# Substitutions in a minibinder against an ArsR family regulator

Our target is an ArsR family transcriptional regulator from Chloroflexota: MNNERQAAQARTQRLKRLREEHSETVARTQELLKAQKALRRQLCQPMRDNPKTIPELAEATGIPAGEVLWHITAMKKYDLVEEVGMCGEYYLYQRREEKKL

We start from this minibinder: SELLRELEEMIEIARGSSDYYSVVAEVVDEAEAAGLSSSEKRKLVKAAFENPPPPTKEDLKLLRNLFRKYPRVLRVLVEEGFIPESEARLLIQ

Here is the predicted structure of the unmutated complex.
């Protein structure tokens, strides 16, 4: 018996469990979307007056900087946020929807 | 390869699961241990991070450890434009 055979068997069992759980993940996905919307709103408040860096957003919200970066890059991908300059080595971010006003 | 296909399937099935980032870490570990090519490993990373669910605080700790263990993963994220290069170190501090 070798490690490749054990790895394949473990992978097969993992896939089986994931398939069983998949049928129950719809409600979890909806809760994640609701949490994401609330987080986006929380991150947008500090940016209302002027653009902010990731550390500034982390300070204003109490959310760790790595977590803030993760969410801001996702929002940038969906054109909700834009890079508008730099402060040192950090980009300055602004919410695109603020420009509508 | 058959392994690449199975690993890609694990990622897609796990999407939406509370275990998602644990599965991603397992997939990366297994891909590295099996010696998949650079292009195959890049394909897996792109699949995992192109439309990622929001990570929890625990997920971010797991991701930080993953990025430290396999710098290639973070490098792919930067090269694909998912994470700005200048700020990527915030994910591993």
């Amino acid at each position: 018996m070798n490690n490749e055979r054990q790895a394949a068997q473990a992978r097969t069992q993992r896939l089986k469990r994931l398939r069983e759980e998949h049928s129950e993940t719809v409600a979890r996905t909806q809760e994640l979307l609701k949490a994401q919307k609330a987080l986006r709103r929380q991150l947008c408040q500090p940016m209302r007056d002027n653009p902010k860096t990731i550390p500034e957003l982390a300070e204003a919200t109490g959310i760790p900087a790595g977590e803030v970066l993760w969410h801001i890059t996702a929002m940038k991908k969906y054109d909700l946020v834009e890079e508008v300059g730099m402060c040192g080595e950090y980009y300055l971010y602004q919410r695109r929807e603020e420009k509508k006003l | 390869s058959e392994l690449l296909r199975e690993l890609e399937e694990m990622i897609e099935i796990a999407r939406g699961s509370s275990d998602y980032y644990s599965v991603v870490a397992e997939v990366v570990d297994e891909a590295e241990a099996a010696g998949l090519s650079s292009s195959e490993k890049r394909k897996l990373v792109k699949a995992a991070f192109e439309n990622p669910p929001p990570p929890t605080k625990e997920d971010l700790k797991l991701l930080r450890n993953l990025f430290r263990k396999y710098p290639r993963v973070l490098r792919v994220l930067v090269e694909e434009g998912f994470i700005p290069e200048s700020e990527a170190r915030l994910l591993i501090q």

Every structure here is computed, and each effect comes from comparing predicted interfaces rather than from measurement.

## E30A/F82Y

Our first mutant, E30A/F82Y, underperforms the starting design, our reference, in silico. In the reference, Glu30 on binder helix 2 forms a salt bridge with target Arg11, while the binder's loop residue Phe82 grazes target Thr73. The mutant cannot be placed reliably on the target, and we cannot tell which substitution is responsible.

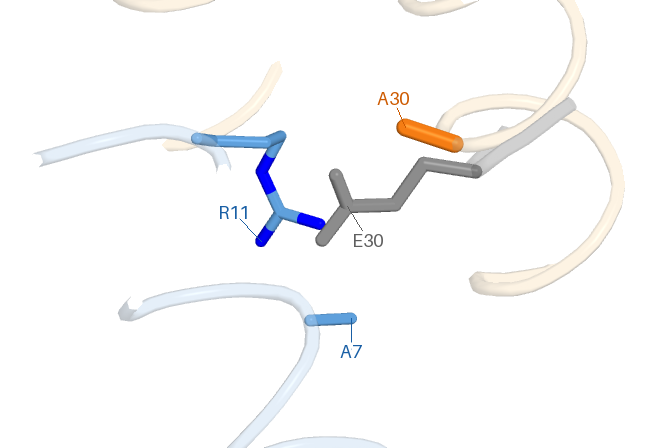
E30A beside target Ala7 and Arg11, with the old side chain gray, the new one orange and target residues blue. In every panel, a dashed line is a polar contact in that particular model; some don't hold up in repeat predictions, and the text doesn't count them.

## P53M

P53M leaves predicted binding essentially unchanged. This binder loop proline has no consistent partner, and methionine only brushes target Thr29, Leu32 and Tyr78, probably too lightly to matter.

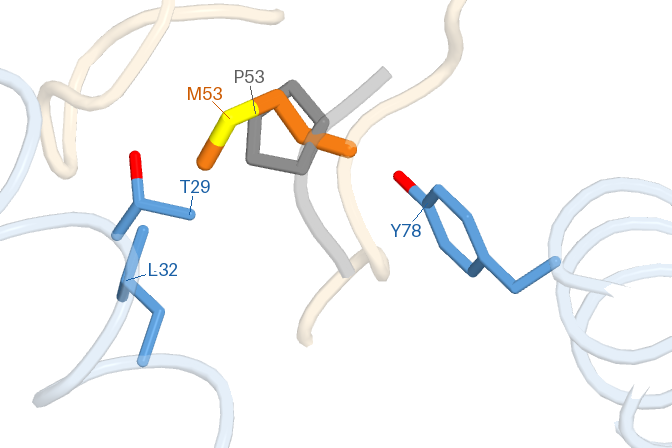
P53M with target Thr29, Leu32 and Tyr78.

## E30R

Now reverse a charge with E30R, and the predicted effect is neutral. Binder position 30 lets go of target Arg11, and binder Glu6 and Glu9 lose their salt bridges too. Apparently these charge pairs are dispensable, so a broken bridge alone hardly explains E30A/F82Y.

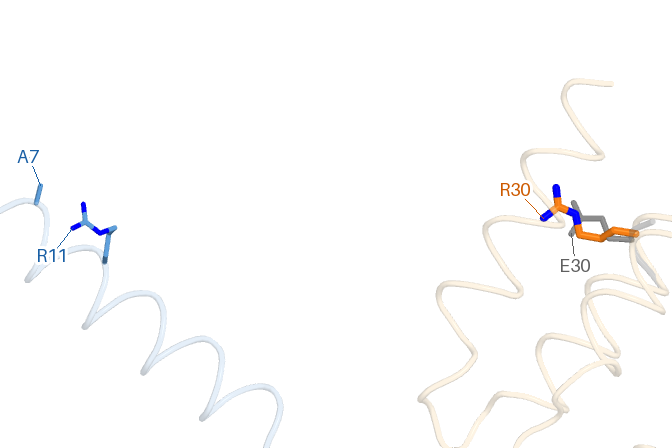
E30R with target Ala7 and Arg11.

## D19Y/E50Q

The loop substitutions D19Y/E50Q together match the reference in silico. Binder Asp19 pairs with target Arg14 but sits near the like charge of Glu21; tyrosine instead rests against target Leu18 and hydrogen-bonds to Glu21. Binder position 50, meanwhile, loses its backbone hydrogen bond to target Lys77. Gains and losses may cancel.

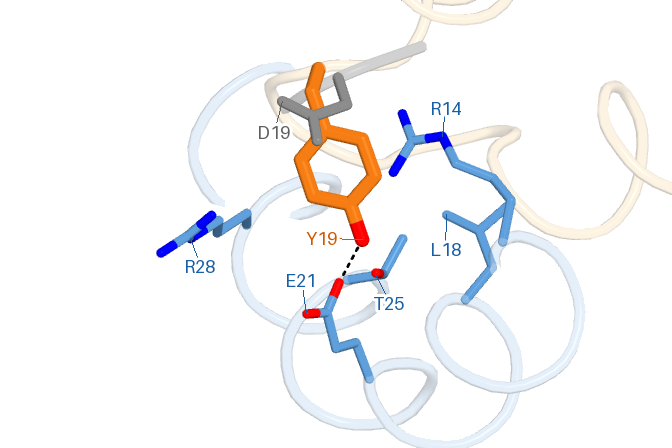
D19Y with target Arg14, Leu18 and Glu21.

## I13E

With I13E, predicted binding holds steady. Ile13, on binder helix 1, lies against target Leu18 and Arg19. Glutamate exchanges that packing for a salt bridge to the same arginine, and neighboring contacts shift, in what looks like an even trade.

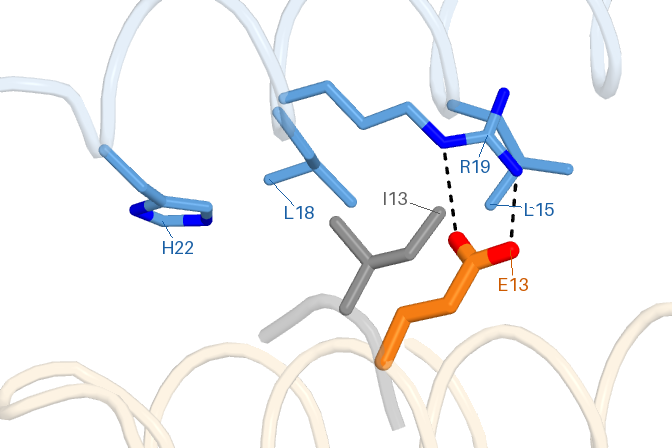
I13E with target Leu18, Arg19 and His22.

## P54G

P54G makes no appreciable difference in silico. The binder's loop proline leans on target Gln36, and glycine keeps that partner through a backbone hydrogen bond, so the ring itself seems unnecessary.

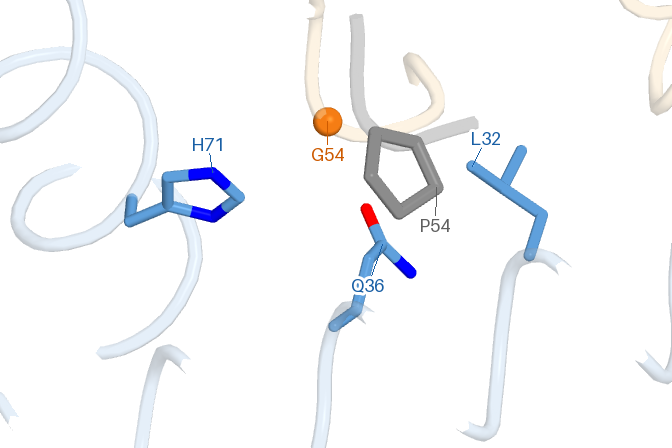
P54G with target Leu32, Gln36 and His71.

## E87K/L91F

Turning to binder helix 6, E87K/L91F is predicted to diminish binding. Binder Glu87 nestles among target Leu69, Tyr91 and Tyr93, hydrogen-bonding to Tyr93 and the Tyr91 backbone. Binder Leu91 fits against target Gly66, Leu69 and Trp70. Lysine's charged amine cannot accept hydrogen bonds, and phenylalanine may fit poorly. Either could matter, but we have no trustworthy mutant complex to inspect.

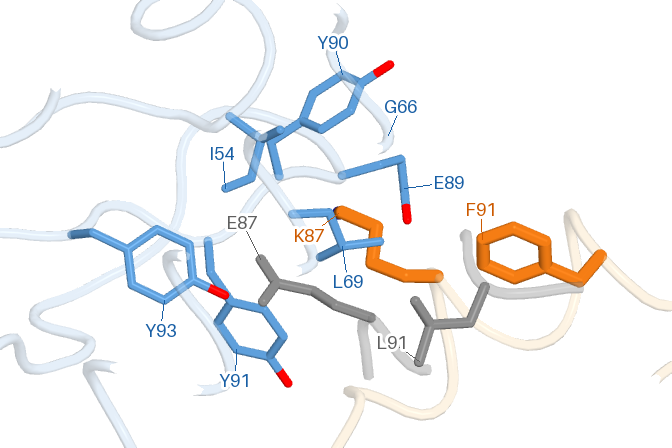
E87K/L91F with target Gly66, Leu69, Tyr91 and Tyr93.

## E9I

E9I performs like the reference in silico. On binder helix 1, Glu9 touches target Leu15 and forms a salt bridge with Arg19, whereas isoleucine only skims Leu15. Here is another charge pair that appears to contribute little.

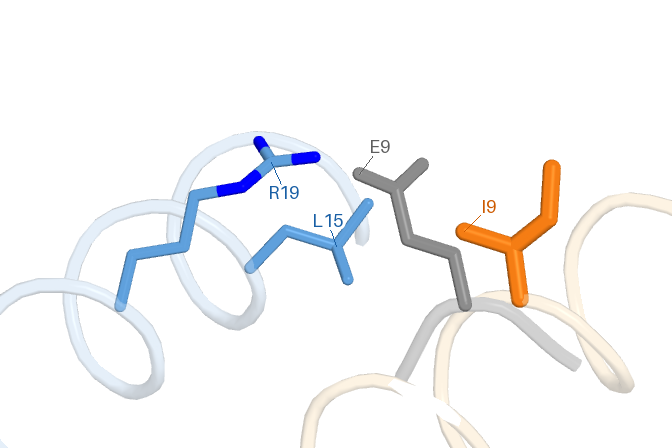
E9I with target Leu15 and Arg19.

## P54T

For P54T, the predicted effect is neutral, though we should be cautious. The binder's placement is uncertain, so we cannot say whether threonine preserves the proline's contact with target Gln36.

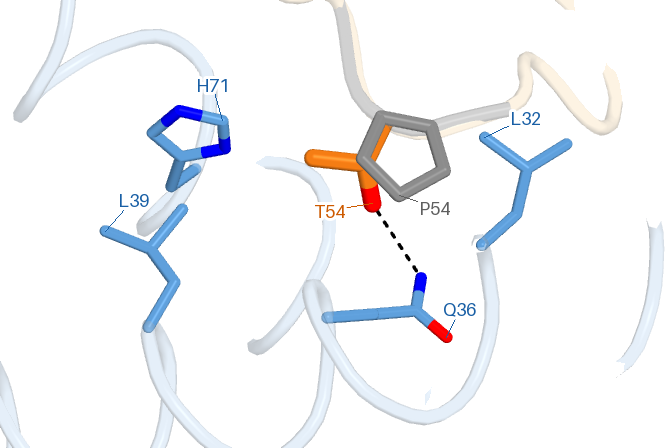
P54T with target Leu32, Gln36 and Leu39.

## E9W/P54S

E9W/P54S has a negative predicted effect. It replaces binder residues that meet target Leu15, Arg19 and Gln36, and no dependable arrangement emerges. Both positions tolerate other substitutions, so the old contacts do not explain the loss.

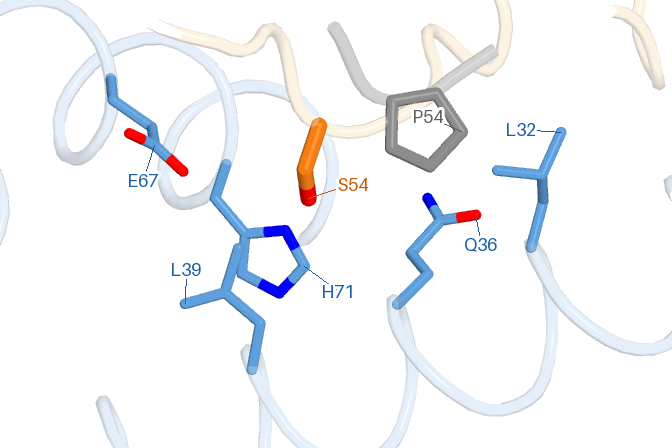
P54S with target Leu32, Gln36 and His71.

## Y21R

Y21R underperforms in silico. Notice that Tyr21, on binder helix 2, has no stable target contact, yet the arginine mutant cannot be positioned with confidence. Perhaps the aromatic ring supports the binder's own fold; the interface offers no explanation.

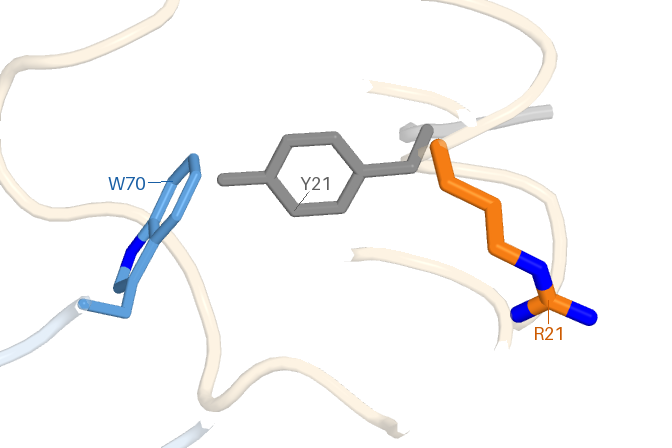
Y21R with target Trp70.

## I13V

I13V outperforms the starting design in silico and becomes our reference. Valine keeps this helix 1 position against target Leu18 and Arg19 and adds Leu15. A slightly smaller side chain, still branched and hydrophobic, may settle more comfortably against these leucines.

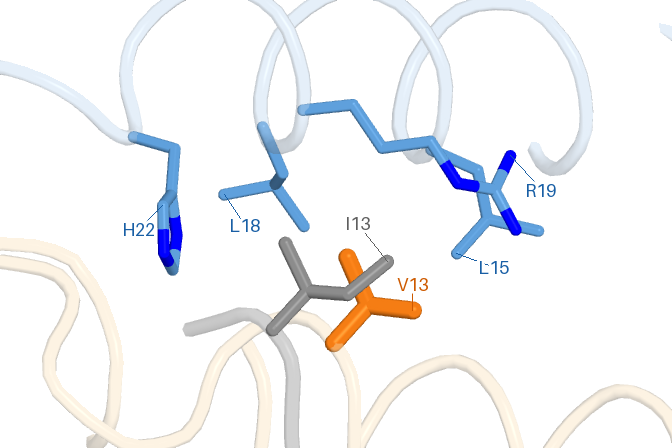
I13V with target Leu15, Leu18 and Arg19.

## V23H/I83M

On that background, V23H/I83M is predicted to diminish binding. Val23 on binder helix 2 contacts target Leu18, while the binder's loop residue Ile83 lightly touches target Leu69 and Thr73. Polar histidine may suit the leucine poorly, but the mutant's geometry is unreliable and neither substitution is tested alone.

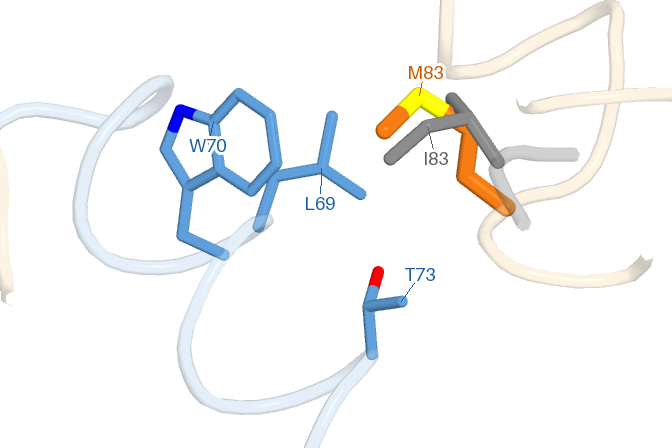
I83M with target Leu69, Trp70 and Thr73.

## E9P

E9P leaves predicted binding about where it is. Proline gives up the salt bridge to target Arg19 and just grazes Leu15, much as isoleucine does. Even a residue that usually strains helices seems tolerated here.

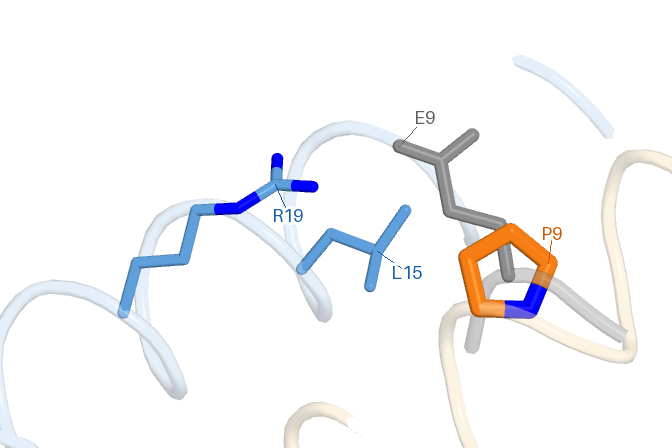
E9P with target Leu15 and Arg19.

## L91I

The predicted effect of L91I is negative. Binder Leu91 sits against target Gly66, Leu69 and Trp70, while its isomer yields no convincing complex. Isoleucine branches closer to the backbone, which suggests that shape matters here beyond hydrophobicity. E87K/L91F is consistent with that reading.

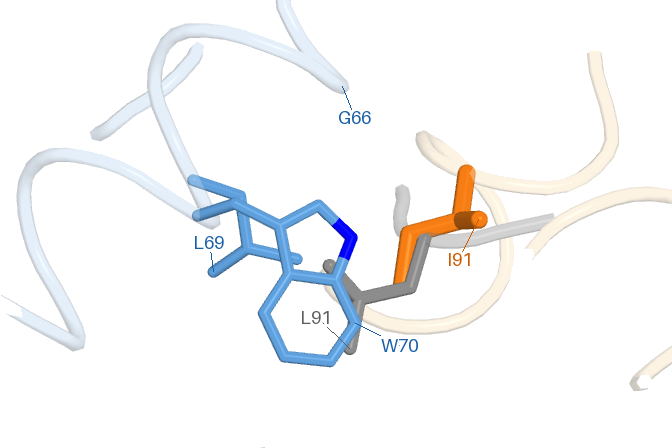
L91I with target Gly66, Leu69 and Trp70.

## D19E/R89H

D19E/R89H is predicted to boost binding substantially, and both substitutions join I13V in the reference. Before the change, the binder's loop residue Asp19 pairs with target Arg17; the longer glutamate reaches Arg14 as well, though it remains near target Glu21. On binder helix 6, Arg89 has a salt bridge with target Glu89. Histidine hydrogen-bonds to that glutamate instead and lies against target Tyr90. Extra reach and ring packing are both plausible causes, and we cannot divide the credit.

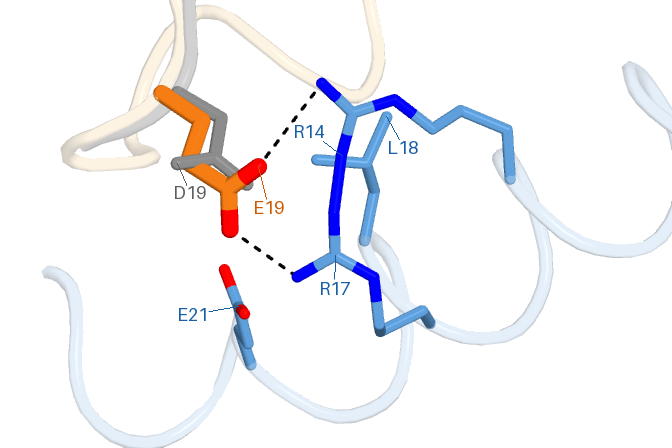
D19E with target Arg14, Arg17 and Glu21.

## L60F

Add L60F, and the mutant outperforms the reference in silico, so we carry it forward. Leu60 on binder helix 4 contacts target Glu67 and Trp70; phenylalanine keeps both and extends to His71. Its broad ring probably covers this aromatic patch better, even though binder Phe67 loses touch with target Trp70.

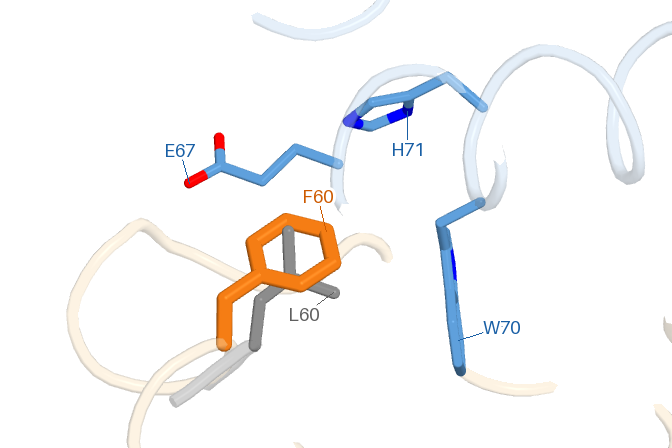
L60F with target Glu67, Trp70 and His71.

## F49M/P84F

F49M/P84F comes out level in silico, so the reference stands. On binder helix 3, methionine retains Phe49's contact with target Trp70. The binder's loop residue Pro84 meets target Thr73 and Tyr91, whereas phenylalanine spreads over target Lys76, Glu83, Tyr91 and Tyr93. Elsewhere, some contacts form and others vanish, including binder Glu50's hydrogen bond to target Lys77. Wider contact need not improve a prediction.

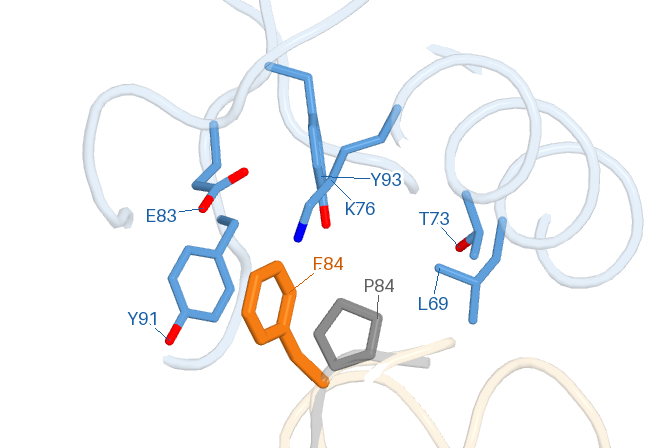
P84F with target Thr73, Lys76, Glu83, Tyr91 and Tyr93.

## I13V/D19E/L60F/R89H

Our best design carries I13V/D19E/L60F/R89H, has a confidently predicted interface and far outperforms the start in silico: SELLRELEEMIEVARGSSEYYSVVAEVVDEAEAAGLSSSEKRKLVKAAFENPPPPTKEDFKLLRNLFRKYPRVLRVLVEEGFIPESEAHLLIQ

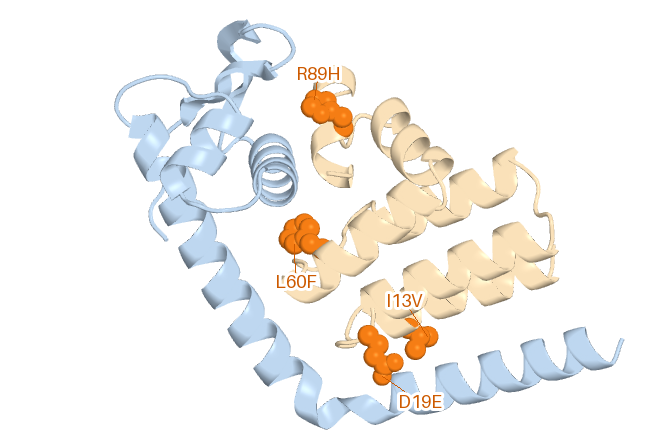
The final complex, with the target pale blue, the binder pale orange and the side chains that differ from the start as orange spheres.

So what does this target want? Along its Leu15 and Leu18 surface, the predictions favor a compact hydrophobic valine at binder position 13. Around target Trp70, they favor aromatic phenylalanine at binder position 60 and leucine retained at 91. They also favor binder Glu19 and His89, tested only together: a long acidic side chain facing target Arg14, and a hydrogen-bonding ring beside target Glu89 and Tyr90. Keeping binder Glu87 as a hydrogen-bond acceptor for target Tyr91 and Tyr93 looks prudent, although its role is never isolated.

The predictions are largely indifferent to the single substitutions tried at binder positions 9, 30, 53 and 54, even those that break salt bridges. They disfavor L91I and Y21R, along with the pairs E30A/F82Y, E87K/L91F, E9W/P54S and V23H/I83M. Overall, they favor side chains whose shape and reach fit the target's leucine and aromatic patches over simply adding bulk or charge.